# Tuning an antibody against a ComGF family competence protein

The target is a ComGF family competence protein from Bacillus: MVYMFIAGTAVSMFHLFLSPAVNEDDIRPEEWTITAEQMLKECKEAEDIKVKNNGRVLELKNSLGDAVRYEPYRTLIRKRVNSKGHMPMLQHVKRVKFRLEDHHVIFDVIGLNGKKYRAAFPIYHSG

The starting antibody Fv, numbered sequentially along each chain, is: VH: EVQLVESGAEVKKPGSSVKVSCMASGGTFSDDAFSWVRQAPGQGLEWMGGIDLILGTINYAQKFQGRVTITADASTSTVYMELSSLRSEDTAVYYCARESNYYDDSSDDDYKMVWGQGTTVTVSS VL: QSALTQPASLSGSPGQSITISCSGSSSDVGKVLPDSWYQQHPGKAPKLIIYDDEPVSSGVSDRLSGSKSGTTASLTISGLQAEDEADYYCSSLTGNNVYVFGGGTKLTVL

The two are predicted to dock like this:
């Protein structure tokens, strides 16, 4: 009894400490980082890059000729390949905007709680 | 083209149940999410619940939790909403709506929300 | 009541600009950020007109625009015309995949 109570208390305090006031509506930093890093890699390797649907969709053509799309789906950003599948990449998204600038793809996200996130992906190989 | 056709008008007594159907055509049925929205006479829009066929989830507005059941039949491309324990306050037009997040390769399509024509349900004793 | 607050009615004259506001709830329960606008003429189903502050690409006049500041979204109709007389609803998809509609604004064109 005493051991379980102490262990339970320690886990609760540890949980609070490791999960600081993370709002359920917050975009998780690890998801943001993984998503941005994957997009960066795919933008560097893409044969073609297009921004579609008023900036809501990023479309990449990879070396295999596949069309890879990043697009909003409800409160997610998902990845699809050749208009098929459902690969959730980022949760707690309210709004996404992609833009093509001279040498970059700009990736803007507004989370469900209104927080703003931005990444920029250099483009070295796209014609 | 995506279209939604709802079942016909219904007159019901208090305490009974109603089941409204929404038949979808066009697009890929299993790629979309469907909502049920009602509107009482002279009142605003009220979201009742929805089914997301990609995520395999069903969500209900808290007000209707326990009284509303939403189901789908992929073989007929039809979504259903059943509302039980009807009251006179449930007299309304019941809309189904199809949220299509399909971004066509032709690329000029935006986010789409397609609505059915509405089903009038009248609850009177 | 709704977590999204709109004025119940507004009016304007032909040719004027009018702005309909939609504010997230002031409740402590949580934030609701408006993301879309619907137009509904009498006897017809609602029609999505604005998504993410921009008109949807087909069937929507270029006189309509959206904007947001904080938890408030705005729908602006410039060059007001008789056909703009309708009910307007803002909405939000929340983190629990639950939609919320505002109470609606009846726009009258004089």
């Amino acid at each position: 009894m005493v051991y379980m109570f102490i262990a339970g208390t320690a886990v609760s305090m540890f949980h609070l400490f490791l999960s600081p006031a993370v709002n359920e509506d917050d975009i998780r930093p690890e998801e943001w980082t993984i998503t941005a890093e994957q997009m960066l890699k795919e933008c560097k390797e893409a044969e073609d890059i297009k921004v579609k649907n008023n900036g809501r969709v990023l479309e990449l053509k990879n070396s295999l000729g596949d069309a890879v799309r990043y697009e909003p789906y409800r409160t997610l950003i998902r990845k699809r390949v050749n208009s098929k599948g459902h690969m959730p990449m980022l949760q707690h998204v309210k709004r996404v905007k992609f833009r093509l600038e001279d040498h970059h793809v700009i990736f803007d996200v507004i989370g469900l709680n209104g927080k703003k996130y931005r990444a920029a992906f250099p483009i070295y190989h796209s014609g | 083209e995506v279209q939604l056709v709802e079942s016909g008008a219904e007159v019901k007594k208090p305490g009974s149940s109603v089941k409204v159907s929404c038949m979808a055509s066009g697009g890929t049925f299993s790629d979309d999410a469907f909502s049920w929205v009602r509107q009482a006479p002279g009142q605003g829009l009220e979201w009742m619940g929805g089914i997301d066929l990609i995520l395999g989830t069903i969500n209900y507005a808290q007000k209707f939790q326990g009284r509303v059941t939403i189901t789908a039949d992929a073989s007929t491309s039809t979504v259903y909403m059943e509302l039980s324990s009807l009251r006179s306050e449930d007299t309304a037009v019941y809309y189904c709506a199809r949220e299509s997040n399909y971004y066509d390769d032709s690329s000029d399509d935006d986010y789409k929300m397609v609505w059915g024509q509405g089903t009038t349900v009248t609850v009177s004793s | 009541q709704s977590a999204l607050t709109q004025p119940a009615s507004l009016s304007g004259s032909p040719g004027q600009s009018i702005t309909i506001s939609c504010s997230g709830s002031s409740s402590d329960v949580g934030k609701v950020l408006p993301d879309s606008w619907y137009q509904q003429h009498p006897g017809k189903a609602p029609k999505l007109i604005i998504y993410d502050d921009e008109p949807v690409s087909s069937g929507v006049s270029d006189r309509l625009s959206g904007s947001k500041s904080g938890t408030t979204a705005s729908l602006t109709i410039s060059g007001l015309q008789a056909e703009d007389e309708a009910d307007y609803y803002c909405s939000s998809l929340t983190g629990n995949n639950v939609y919320v509609f505002g109470g609606g604004t009846k726009l009258t064109v004089l």

All structures and binding effects here are computed predictions that only experiments could confirm.

## Step 1

Do heavy E99→Q, heavy D104→E and light D35→Q make the antibody stick better?

Prediction: No, binding is far worse, and the antibody has no reliable pose. Heavy E99 in CDR-H3 forms a salt bridge with target R74, as light D35 in CDR-L1 does with target K94. Glutamine has no charge to sustain either, a plausible cause of the drop. Heavy D104 only grazes target R69.

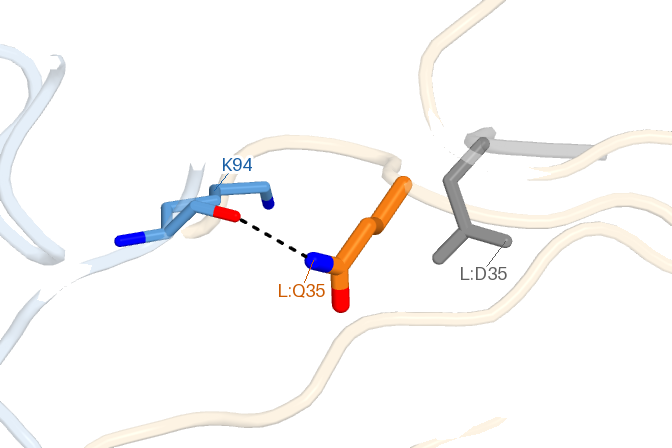
Light D35→Q beside target K94, with the old side chain gray, the new one orange and target residues blue. Here and below, any dashes link polar atoms that lie close in one sampled model; the discussion ignores those that don't recur across predictions.

## Step 2

Are heavy L55→E, heavy Y103→W and light D52→Y together better, worse or equivalent?

Prediction: A worse binder, in a shifted pose. Heavy E55 adds a hydrogen bond to target H86. However, heavy Y103 lies against target N53, V57, E71 and P72, whereas the bulkier tryptophan packs against target N53 and R56. Light Y52 meets target L112, giving up the aspartate's salt bridge to target R56 and backbone hydrogen bond to R95. These losses may outweigh the gains.

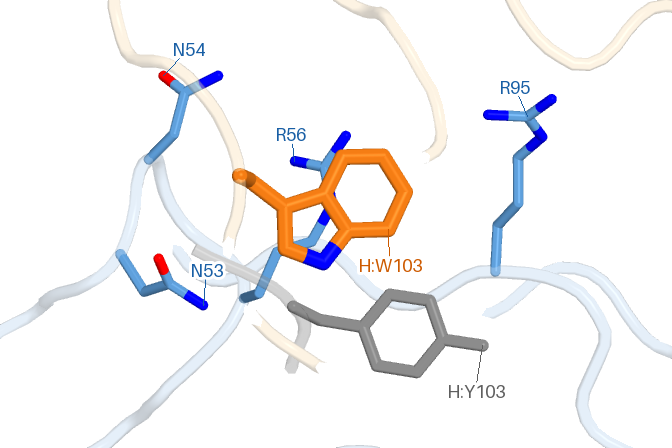
Heavy Y103→W near target N53, R56 and R95, with the old binder laid onto the new pose.

## Step 3

Would heavy D52→K and heavy Y103→Q bind any differently from the running best?

Prediction: Yes, far more weakly, with no dependable pose. Heavy D52 in CDR-H2 hydrogen-bonds to target Y73 and pairs with R74, so lysine would put a positive charge beside another. Glutamine also lacks the flat ring that heavy Y103 lays on the target. Either change could be responsible.

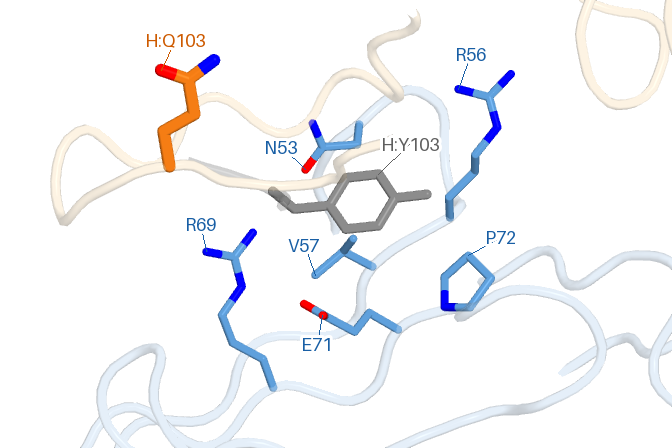
Heavy Y103→Q, overlaid on the earlier pose, near target N53, V57, E71 and P72.

## Step 4

Is binding gained or reduced with light L33→N and light N96→V?

Prediction: Greatly reduced, and the pose becomes uncertain. Light L33 has a backbone hydrogen bond with target K94, and light N96 has no lasting target contact. The contacts do not explain this result, though altered loop shapes might.

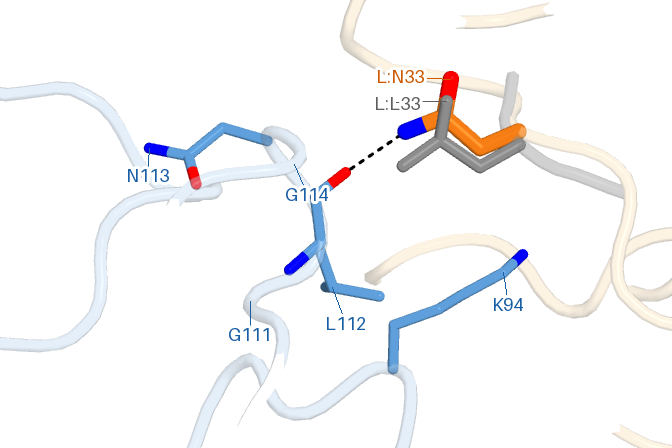
Light L33→N near target K94, L112 and N113.

## Step 5

Do heavy I54→V and light D52→N improve the grip on the target?

Prediction: No, binding is much worse, with no convincing pose. Heavy I54 packs against target Y73 and H86, and valine is one carbon smaller. Asparagine keeps the shape of light D52 in CDR-L2 but removes its charge beside target R56 and R95. Modest losses of packing and attraction may add up.

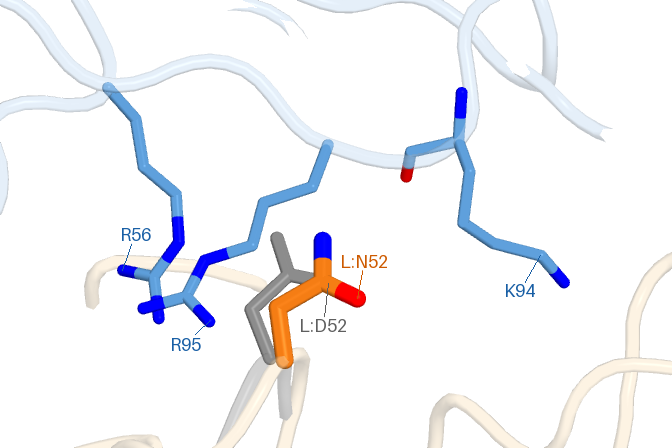
Light D52→N, overlaid on the earlier pose, near target R56, K94 and R95.

## Step 6

How do heavy D52→K and light L33→D compare with the running best: better, worse or equivalent?

Prediction: A far worse binder, again without a trustworthy pose. Lysine at heavy 52 would replace attraction to target R74 with repulsion. That recurring change is a suspect, but light L33, which hydrogen-bonds to target K94 through the backbone, also changes from hydrophobic to charged.

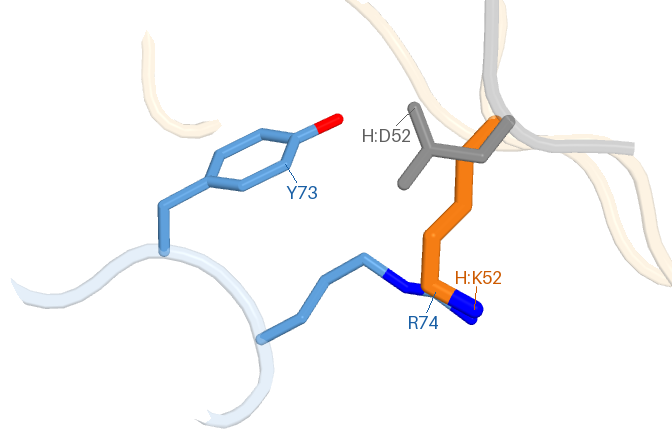
Heavy D52→K, overlaid on the earlier pose, beside target Y73 and R74.

## Step 7

Would light D28→G and light K31→N alter binding?

Prediction: Yes, the antibody binds more strongly. In CDR-L1, light K31 merely brushes target N113. The shorter, neutral asparagine packs against it, and the position gains a backbone hydrogen bond with target D25. That closer fit is the likelier explanation, since light 28 makes no steady contact in either form. Both changes enter the running best.

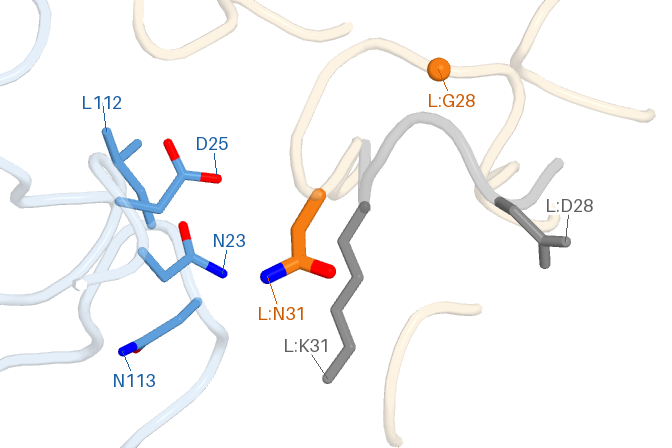
Light K31→N and D28→G near target N23, D25, L112 and N113.

## Step 8

Is binding gained or reduced with heavy L55→I, heavy Y103→F and light G95→D?

Prediction: Sharply reduced, leaving no reliable pose. Phenylalanine keeps the ring of heavy Y103 but drops its hydroxyl beside target N53, V57, E71 and P72. Light G95 in CDR-L3 skims target D25 and L112, where aspartate could bring crowding and charge repulsion. Heavy L55 only brushes target Y73 and H86. The three effects cannot be separated.

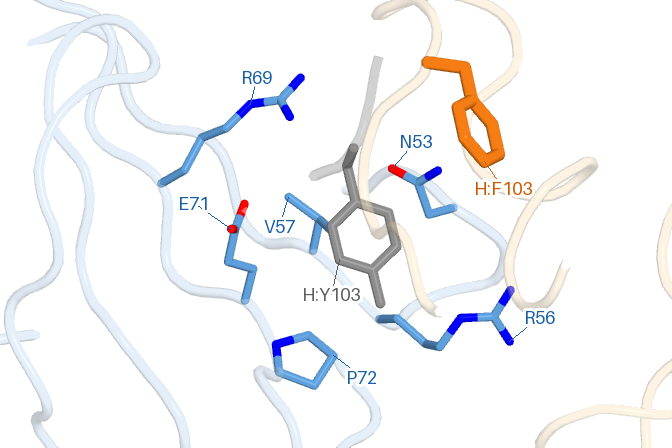
Heavy Y103→F, overlaid on the earlier pose, near target N53, V57, E71 and P72.

## Step 9

Do heavy Y111→E and light N97→W help the antibody hold on?

Prediction: No, binding is far worse, and the pose is unresolved. Heavy Y111 has no steady target contact, and light N97 just reaches target R74 and T75, so lost contacts explain little. Tryptophan may be too large here, or heavy Y111 may support its own loop.

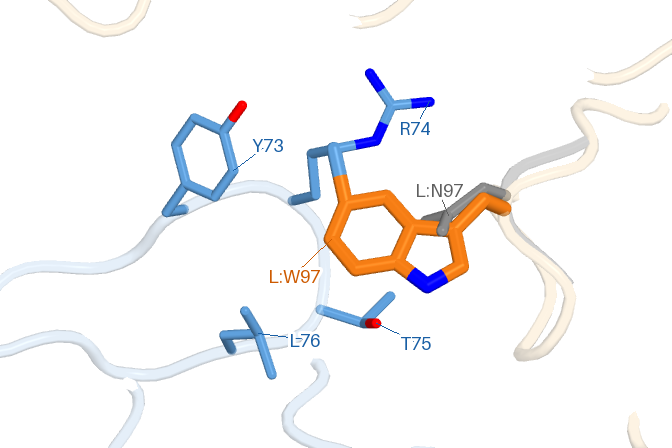
Light N97→W near target Y73, R74, T75 and L76.

## Step 10

Do heavy N101→Y and light V29→I give a better, worse or equivalent binder?

Prediction: A better binder. Heavy N101 in CDR-H3 packs only against target Y73. Tyrosine covers both Y73 and R74 and hydrogen-bonds to the backbone of R74, while heavy Y103 gains a hydrogen bond to the backbone of target P72. A polar-tipped ring plausibly suits these aromatic and arginine neighbours. Light I29 only grazes target N23. Both changes carry forward.

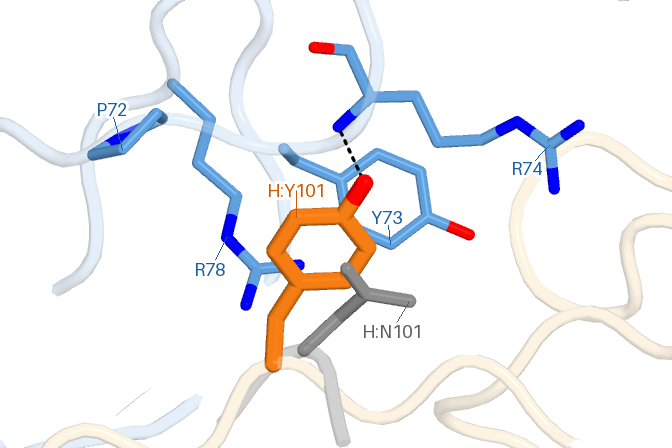
Heavy N101→Y near target P72, Y73, R74 and R78.

## Step 11

Would heavy D110→S, light D53→V and light T94→S change how tightly the antibody binds?

Prediction: Yes, it binds more weakly. Heavy S110 still packs against target R56 but loses the salt bridge to it and the packing on target N53. Light V53 gives up a salt bridge to target R95. Light 94 skims target T75 either way. Losing both charge pairs with little in return may explain the decline.

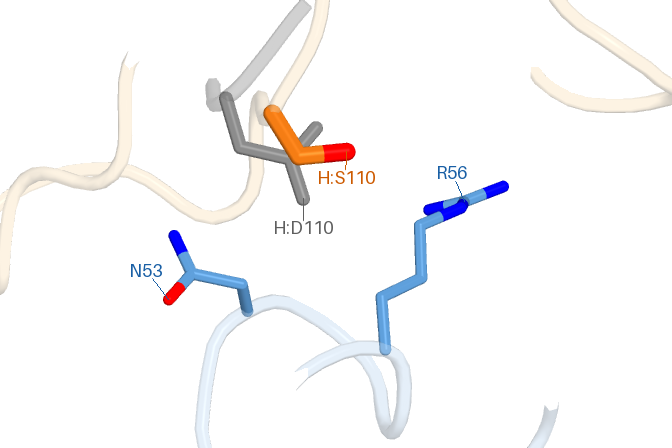
Heavy D110→S beside target N53 and R56.

## Step 12

Is binding gained or reduced with heavy D32→S and heavy D52→N?

Prediction: Greatly reduced. Heavy N52 keeps the hydrogen bond to target Y73 but loses the packing there and the salt bridge to R74. Heavy 32 loses only a glancing contact with Y73. Farther away, heavy Y103 stops packing on target N53, and light N31 loses a hydrogen bond to target D25. Together with the lysine variants, this suggests that negative charge matters at heavy 52.

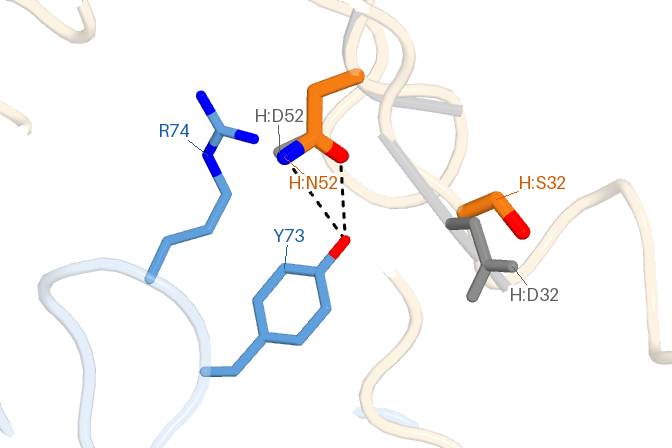
Heavy D52→N and D32→S near target Y73 and R74.

## Step 13

Do heavy Y101→V and light N31→Q strengthen binding?

Prediction: No, they make binding worse. Heavy V101 keeps the contact with target Y73 but loses both packing and hydrogen bonding at R74. Light Q31, one carbon longer than asparagine, loses the hydrogen bonds to target D25 and only brushes N113. Side-chain length appears to matter at both sites.

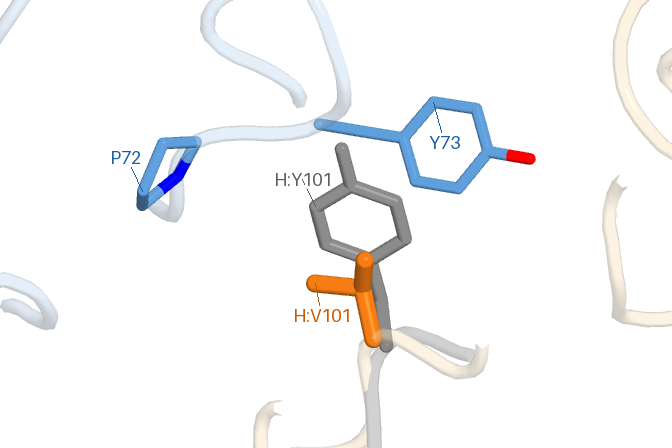
Heavy Y101→V near target P72 and Y73, with the old binder laid onto the new pose.

## Step 14

Consider light L93→F and light G95→V: better, worse or equivalent?

Prediction: A much worse binder, with no dependable pose. Light L93 packs against target R74 and T75, and light G95 lies close to target D25 and L112. Both changes add bulk to CDR-L3, which may have little room to spare.

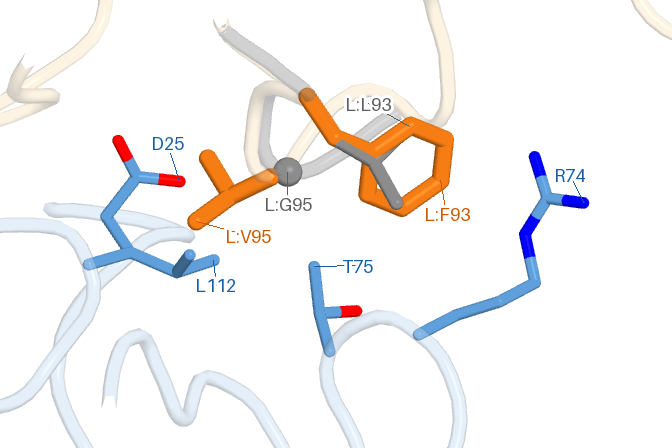
Light L93→F and G95→V, overlaid on the earlier pose, near target D25, R74, T75 and L112.

## Step 15

Would heavy L55→E, heavy S106→D and heavy D110→Y bind differently from the running best?

Prediction: Yes, more strongly. Heavy E55 turns a faint contact with target H86 into packing and a hydrogen bond. It made that bond in step 2 too, where its companions may have masked a benefit. Heavy Y110 packs against target R56 without a salt bridge, perhaps offering the arginine more surface than serine did. Heavy D106 has no steady contact.

Meanwhile, light L33 and D35 lose their bonds to target K94, and light D52 loses its salt bridge to target R56, so those particular links seem dispensable here. All three changes carry forward, with the credit undivided.

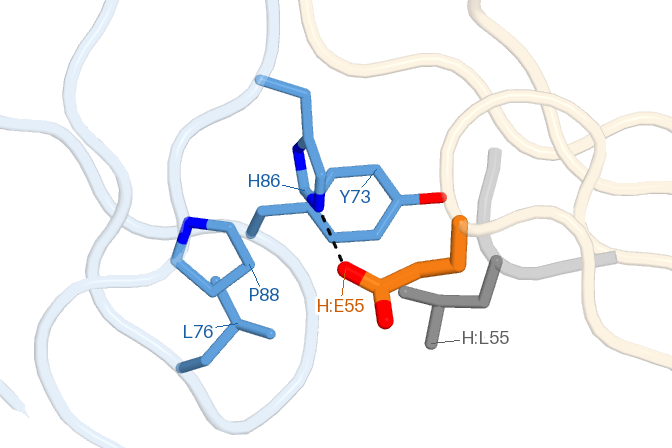
Heavy L55→E near target Y73, L76, H86 and P88.

## Step 16

Is binding gained or reduced with heavy D31→Y and heavy I54→Y?

Prediction: Reduced. Heavy D31 in CDR-H1 forms a salt bridge with target R80, which tyrosine only grazes. Heavy Y54 keeps the packing on target Y73 and H86 and adds a hydrogen bond to the backbone of G85. Light L33 and D35 also regain their bonds to target K94. The lost charge pair may outweigh these gains.

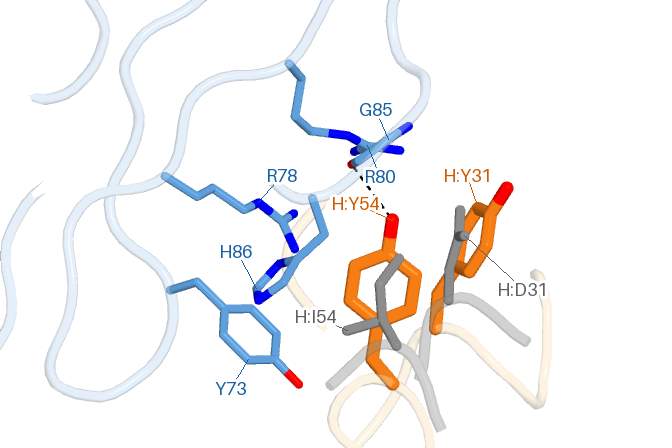
Heavy I54→Y and D31→Y near target Y73, R80, G85 and H86.

## What this target wants

The best design comes from step 15 and is predicted to bind far better than the start, with a confidently modelled interface. It carries heavy L55→E, N101→Y, S106→D and D110→Y, and light D28→G, V29→I and K31→N.

Its sequence is: VH: EVQLVESGAEVKKPGSSVKVSCMASGGTFSDDAFSWVRQAPGQGLEWMGGIDLIEGTINYAQKFQGRVTITADASTSTVYMELSSLRSEDTAVYYCARESYYYDDDSDDYYKMVWGQGTTVTVSS VL: QSALTQPASLSGSPGQSITISCSGSSSGIGNVLPDSWYQQHPGKAPKLIIYDDEPVSSGVSDRLSGSKSGTTASLTISGLQAEDEADYYCSSLTGNNVYVFGGGTKLTVL

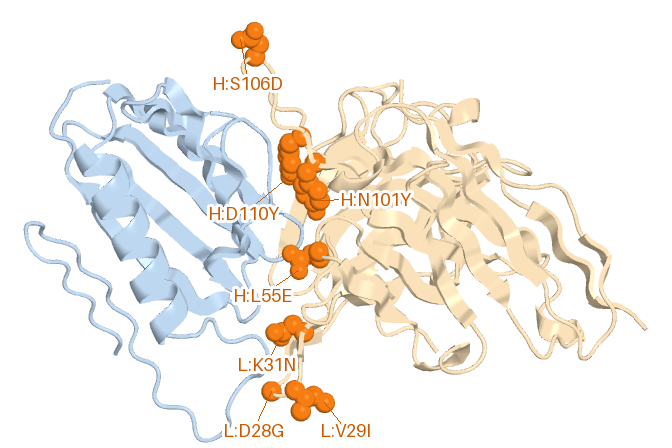
The final complex, with the target pale blue, the binder pale orange and side chains that differ from the start as orange spheres.

The predictions favor acidic side chains facing the target's basic residues: heavy D52 and E99 at R74, heavy D31 at R80, and light D52 and D53 at R95, with light D52 also reaching K94. They favor tyrosines at heavy 101, 103 and 110, covering target Y73 and R74, the patch around P72, and R56, respectively. Heavy I54 and light L93 supply medium-sized hydrophobic packing, while heavy E55 and light N31 hydrogen-bond to target H86 and D25.

Every step changes several residues, so each preference is an inference. With that caution, the predictions argue against neutralizing or reversing the charge at heavy 52, replacing heavy Y103, shrinking heavy Y101, lengthening light N31 or adding bulk to CDR-L3.